Scientist: The target is a rhodanese domain-containing protein from a Marinimicrobia bacterium. Target sequence: MKSIDVLELKKIMDEKQKYTLLDVREQNEVNHASINPHTHIPLGDIVNRSVELTKKQPIIVMCHTGVRSAQACEVLTKLDFDVYNLDGGIDMWSKSVDPTVPIY
The binder is a 91-residue minibinder. Starting design, the first parent: SKEKIRKFLRNQITNILQILKKKAKSKKEFKERAEEDFEKIKLAYEVLLEFAEDQGEIDEKDIEEYMKMFEEVWGEVVEEVAEEFDEEDDQ
Where does it sit?

Colleague: Two binder helices lie against target helices and nearby loops. The target offers a greasy patch, including its L43, I46, V47, V51, V75 and L79, bordered by polar and charged residues: N48, R49, E52, K55, Q71, E74, K78 and D80. Binder helix 1 brings Q12 and I19; helix 2 brings K40, L43, A44, Y45, V47, L48 and F51. The structures and the outcomes are all computed, so experiments might tell a different story.

Scientist: Start with K40E, near the beginning of helix 2. It swaps a positive charge for a negative one. What happens?

Colleague: K40E is expected to be a weaker binder, so the parent stays. The binder's K40 forms a salt bridge with the target's D80, although the target's K55, also positive, is close by. The variant has no reliable pose. Putting a second acid near D80 probably replaces attraction with repulsion.

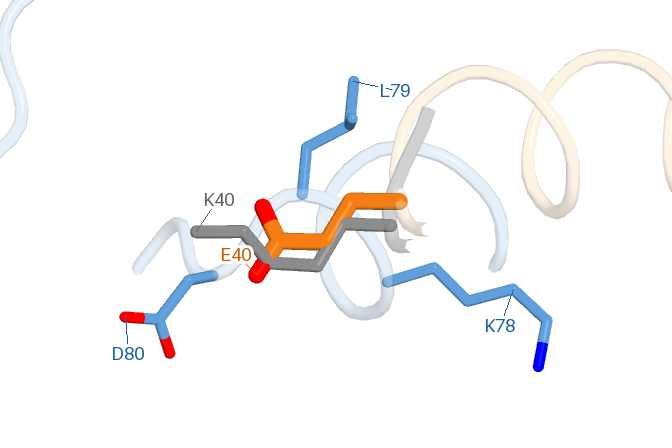
Close-up of K40E, with the old side chain in gray, the new one in orange and the target's K78, L79 and D80 in blue. In every panel, a dashed line is a polar contact in that particular model; the description keeps to bonds found in a majority of the models.

Scientist: Next round, L43I on helix 2. Does moving the branch in a greasy side chain matter?

Colleague: Hardly: L43I is expected to bind about as well, and the parent is kept. Both side chains rest on the target's K78. The neighbouring A44 and Y45 lose their contacts with the target's V47, at no clear predicted cost. Isoleucine is about as large and greasy as leucine, which likely explains the tie.

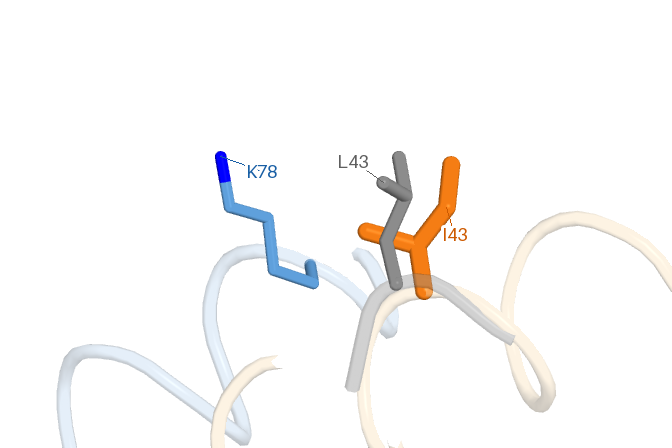
Close-up of L43I beside the target's K78.

Scientist: Further along helix 2, F51E trades an aromatic ring for an acid. How does that fare?

Colleague: It is expected to be a weaker binder, and F51 remains in the parent. That phenylalanine lies against the target's Q71 and E74. The glutamate has no dependable pose, and its negative charge would probably be unwelcome near E74.

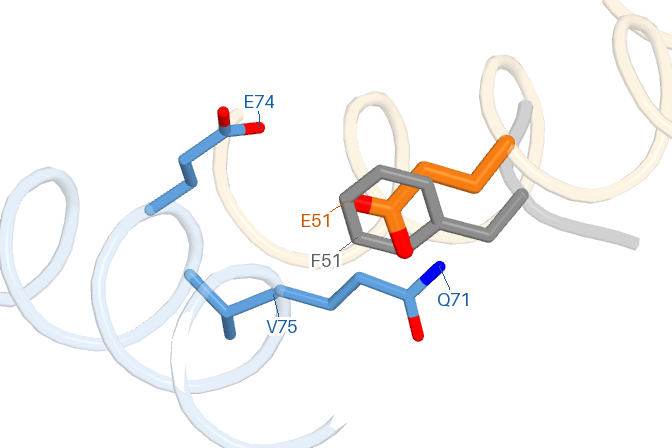
Close-up of F51E with the target's Q71, E74 and V75.

Scientist: Now helix 1. N15Y replaces a small polar side chain with a large aromatic one that keeps a polar hydroxyl. Better or worse?

Colleague: Better. N15Y is expected to be a stronger binder and becomes the parent. The old N15 only grazes the target's N48. Y15 reaches N48, R49, V51 and E52, and hydrogen-bonds to E52. The likely gain is the ring's larger surface together with a polar group.

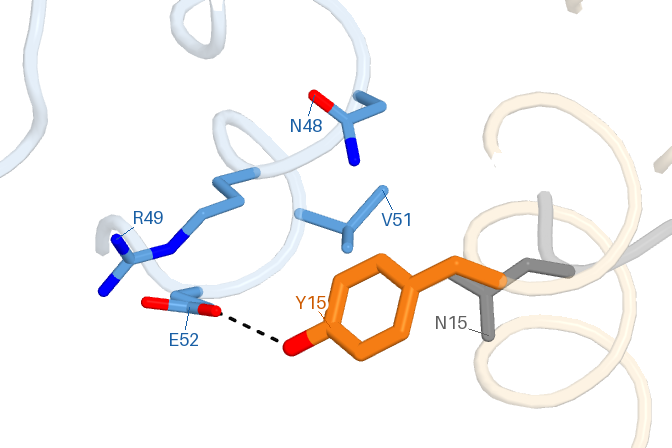
Close-up of N15Y with the target's N48, R49, V51 and E52.

Scientist: With Y15 in place, take V47R in the middle of helix 2. Can a long, positive side chain work there?

Colleague: The prediction says no: V47R is expected to be a much weaker binder, and the parent is unchanged. The binder's V47 sits against the target's V75 and K78. No convincing pose emerges for the arginine. A positive charge suits neither greasy V75 nor positive K78, which may be the problem.

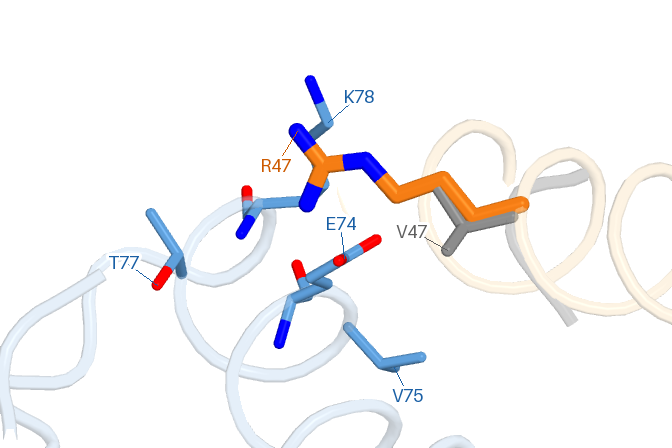
Close-up of V47R, laid onto the earlier design's pose, with the target's E74, V75, T77 and K78.

Scientist: Y45G, also on helix 2, removes a whole side chain. What does that do?

Colleague: Very little. Y45G is expected to be neither a stronger nor a weaker binder, and the parent keeps its tyrosine. Y45 touches the target's V47, while glycine only skims it. The binder's A44 and L48 also lose V47, though L48 picks up the target's G44. Why those losses carry no predicted penalty isn't clear from the contacts.

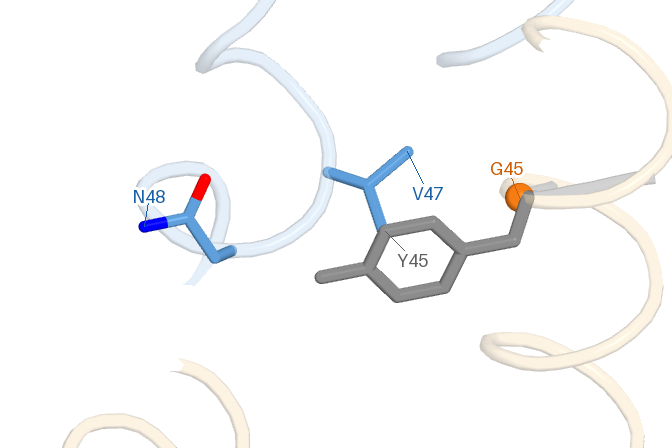
Close-up of Y45G with the target's V47 and N48.

Scientist: Back to position 40. K40L keeps some length but drops the charge. Is that tolerated?

Colleague: Not well; K40L is expected to be a weaker binder, and K40 stays in the parent. The lysine has its salt bridge with the target's D80. Leucine makes only marginal contact with K78, L79 and D80. Like glutamate, it cannot supply the positive charge, and that is the likely loss.

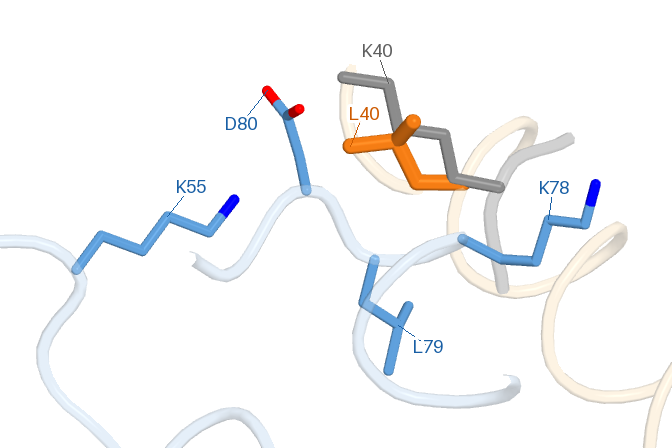
Close-up of K40L with the target's K55, K78, L79 and D80.

Scientist: A44V adds a little greasy bulk to a small residue on helix 2. Does it help?

Colleague: On the contrary, A44V is expected to be a much weaker binder, so the parent holds. A44 nestles against the target's V47 and L79. The valine variant has no trustworthy pose. Since valine is just as greasy, its extra size is the likelier culprit.

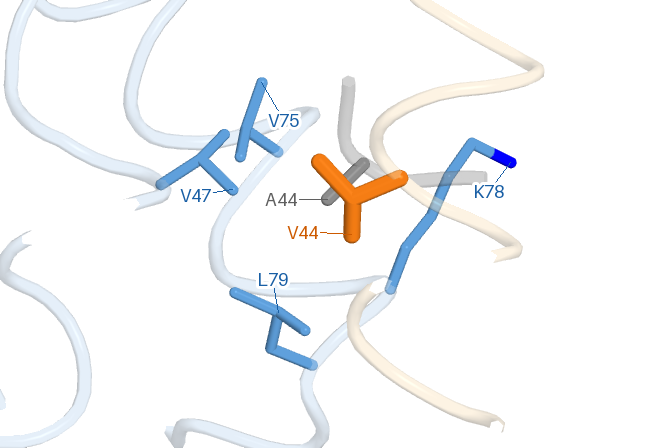
Close-up of A44V with the target's V47, V75, K78 and L79.

Scientist: L48Y, one helical turn further on, brings in a larger ring with a hydroxyl. What is the outcome?

Colleague: L48Y is expected to be a weaker binder, and L48 is retained in the parent. Leucine touches the target's I46, V47 and V75; tyrosine gives those up for G44. Elsewhere, the binder's I41 gains L79 and its V47 gains E74, but that doesn't rescue the prediction. The bulkier, more polar tyrosine probably fits this greasy spot less well.

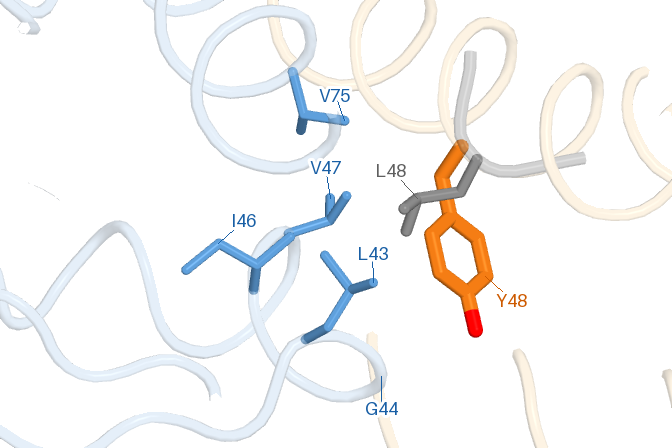
Close-up of L48Y with the target's L43, G44, I46, V47 and V75.

Scientist: Position 44 again, this time A44L. Does a longer greasy side chain change the picture?

Colleague: No, A44L is also expected to be a much weaker binder, and the parent keeps alanine. The contacts at stake are the same, with the target's V47 and L79, and again the variant lacks a credible pose. Leucine is larger still, so crowding remains the simplest inference.

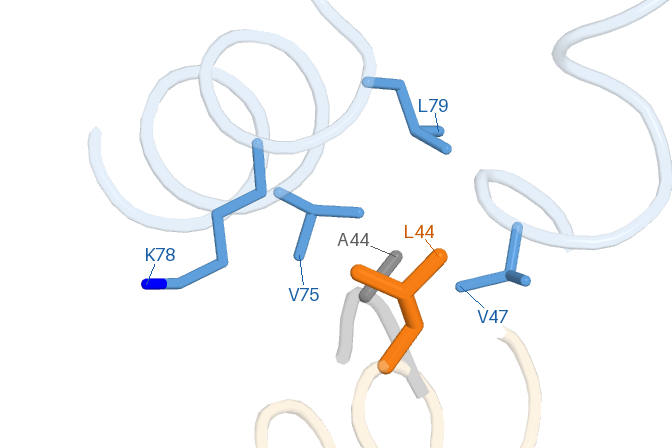
Close-up of A44L with the target's V47, V75, K78 and L79.

Scientist: I41V, near the start of helix 2, trims a greasy side chain slightly. Any effect?

Colleague: I41V is expected to be on a par with the parent, which is not replaced. Isoleucine and valine both make only slight contact with the target's V47 and L79, while the binder's L43 gains K78. So small a change in size, at a place with such light contact, plausibly matters little.

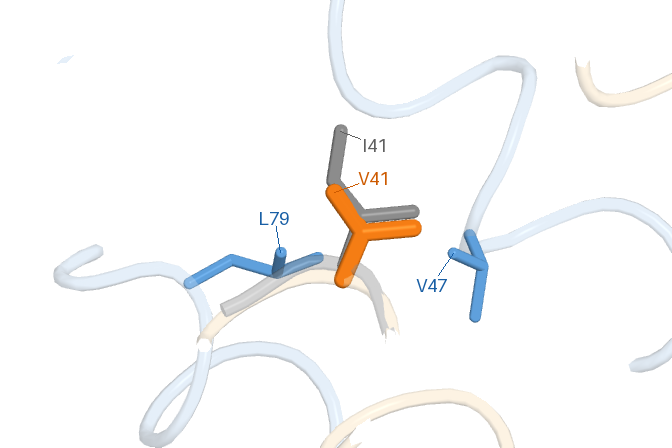
Close-up of I41V with the target's V47 and L79.

Scientist: And A44M? Methionine is long but flexible.

Colleague: Flexibility doesn't appear to save it: A44M is expected to be a much weaker binder, leaving the parent as it was. A44's contacts with the target's V47 and L79 have no reliable counterpart in the variant. Valine, leucine and methionine are all bigger than alanine, which again points to limited room.

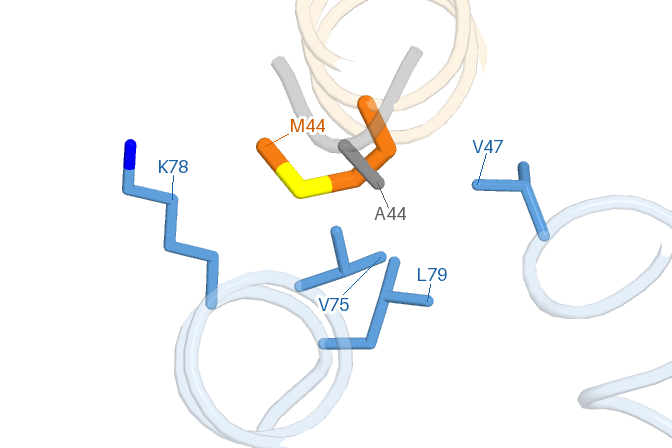
Close-up of A44M with the target's V47, V75, K78 and L79.

Scientist: Over on helix 1, Q12L exchanges a polar amide for a greasy side chain of similar size. How does it do?

Colleague: Q12L is expected to be a much weaker binder, so Q12 stays in the parent. The glutamine lies against the target's N48 and hydrogen-bonds to it. Leucine's side chain cannot form that bond, a likely part of the loss, and the variant has no settled pose.

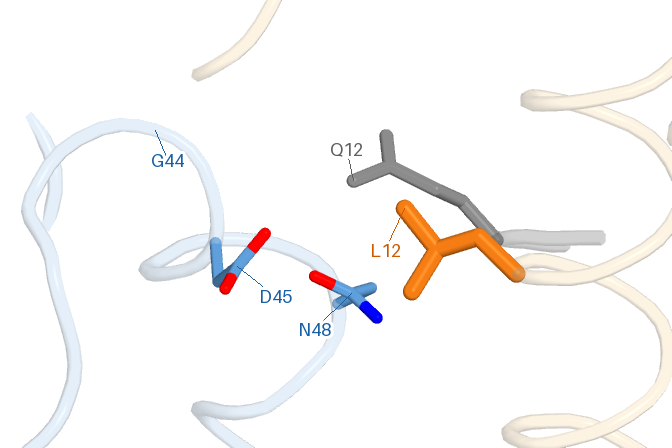
Close-up of Q12L, laid onto the earlier design's pose, with the target's G44, D45 and N48.

Scientist: Y15E puts an acid where the tyrosine now sits. What follows?

Colleague: A large predicted setback: Y15E is expected to be a much weaker binder, and the parent keeps Y15. The tyrosine covers the target's N48, R49, V51 and E52, with a hydrogen bond to E52. Glutamate retains only a hydrogen bond to N48. It lacks the ring, and its charge probably sits badly near E52.

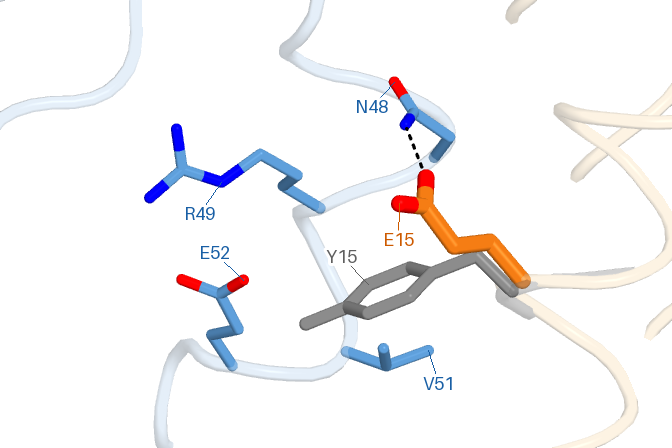
Close-up of Y15E with the target's N48, R49, V51 and E52.

Scientist: L48M changes a branched greasy side chain into a slimmer, more flexible one. Does position 48 accept it?

Colleague: Yes. L48M is expected to be a stronger binder and becomes the parent. M48 touches the target's L43 and V75, giving up I46 and V47. The binder's I41 gains L79, while its Y45 loses V47. That is a mixed exchange, and the contacts alone don't explain the gain.

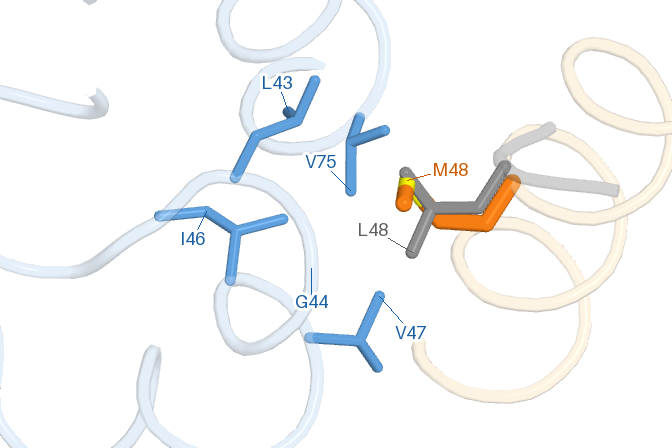
Close-up of L48M with the target's L43, G44, I46, V47 and V75.

Scientist: On that new parent, I41F enlarges a greasy side chain into an aromatic one. Stronger or weaker?

Colleague: Stronger, by the prediction: I41F is expected to improve binding and is carried forward as the parent. I41 touches only the target's L79. F41 also meets V47 and V51, and the binder's L43 gains K78. The larger greasy ring likely covers more of the greasy patch.

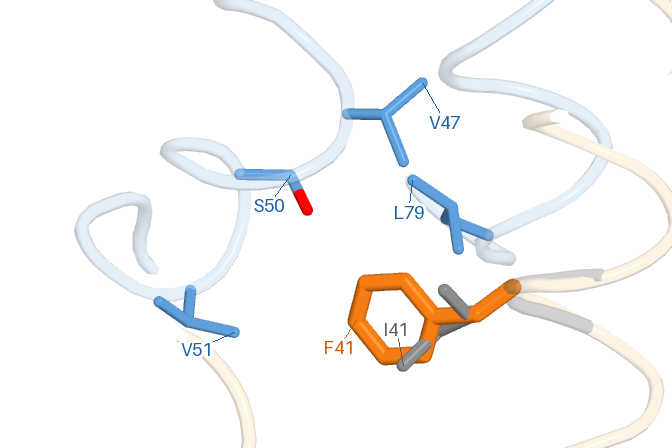
Close-up of I41F with the target's V47, S50, V51 and L79.

Scientist: Last, Q12Y. Can an aromatic residue replace that glutamine?

Colleague: Q12Y is expected to be a much weaker binder, and the parent stands. The contacts don't explain why: Y12 keeps the target's N48 and adds V47, while the only listed loss is the binder's L43 from K78. Tyrosine, like leucine, lacks glutamine's amide, but whether that is decisive remains open.

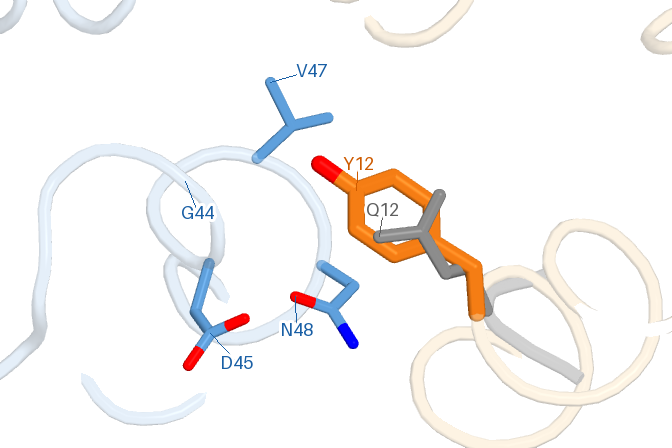
Close-up of Q12Y with the target's G44, D45, V47 and N48.

Scientist: So which design finishes on top?

Colleague: The last parent, carrying N15Y/I41F/L48M. It is expected to be a much stronger binder than the starting design, with a confidently predicted interface. Final sequence: SKEKIRKFLRNQITYILQILKKKAKSKKEFKERAEEDFEKFKLAYEVMLEFAEDQGEIDEKDIEEYMKMFEEVWGEVVEEVAEEFDEEDDQ

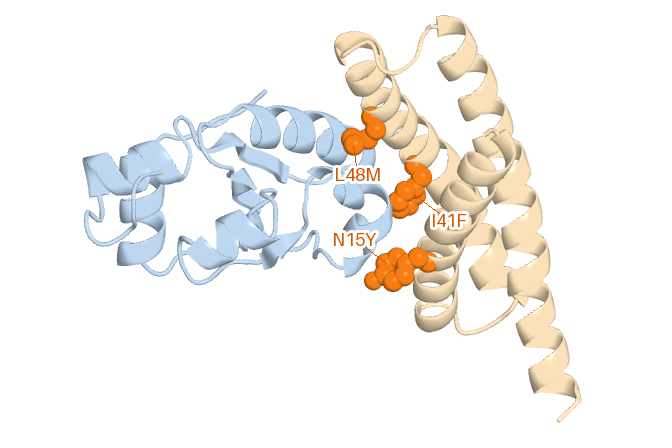
The whole final complex, with the target in pale blue, the binder in pale orange and the side chains that differ from the start as orange spheres.

Scientist: What does this target want from a binder, then?

Colleague: On helix 1, the predictions favor glutamine at 12, beside the target's N48; leucine and tyrosine both fare badly there. Position 15 favors tyrosine, which combines a broad ring with a hydrogen bond to E52, and an acid should be avoided.

On helix 2, position 40 favors lysine to pair with D80, since both an acid and a neutral greasy residue do worse. Position 41 favors phenylalanine over the greasy patch, with isoleucine and valine about equal behind it. Position 44 favors alanine, and every larger greasy residue tried is predicted to cost a lot. At 47, valine suits V75 and arginine does not. Position 48 favors methionine, then leucine, then tyrosine, though the reason for methionine's edge is unclear. Position 51 favors phenylalanine over an acid near E74.

Positions 43 and 45 look more forgiving: isoleucine matches leucine at 43, and even glycine is tolerated at 45, though both were judged before F41 and M48 arrived. The binder's I16 and I19 also touch the target in the final model, but no substitution tests them.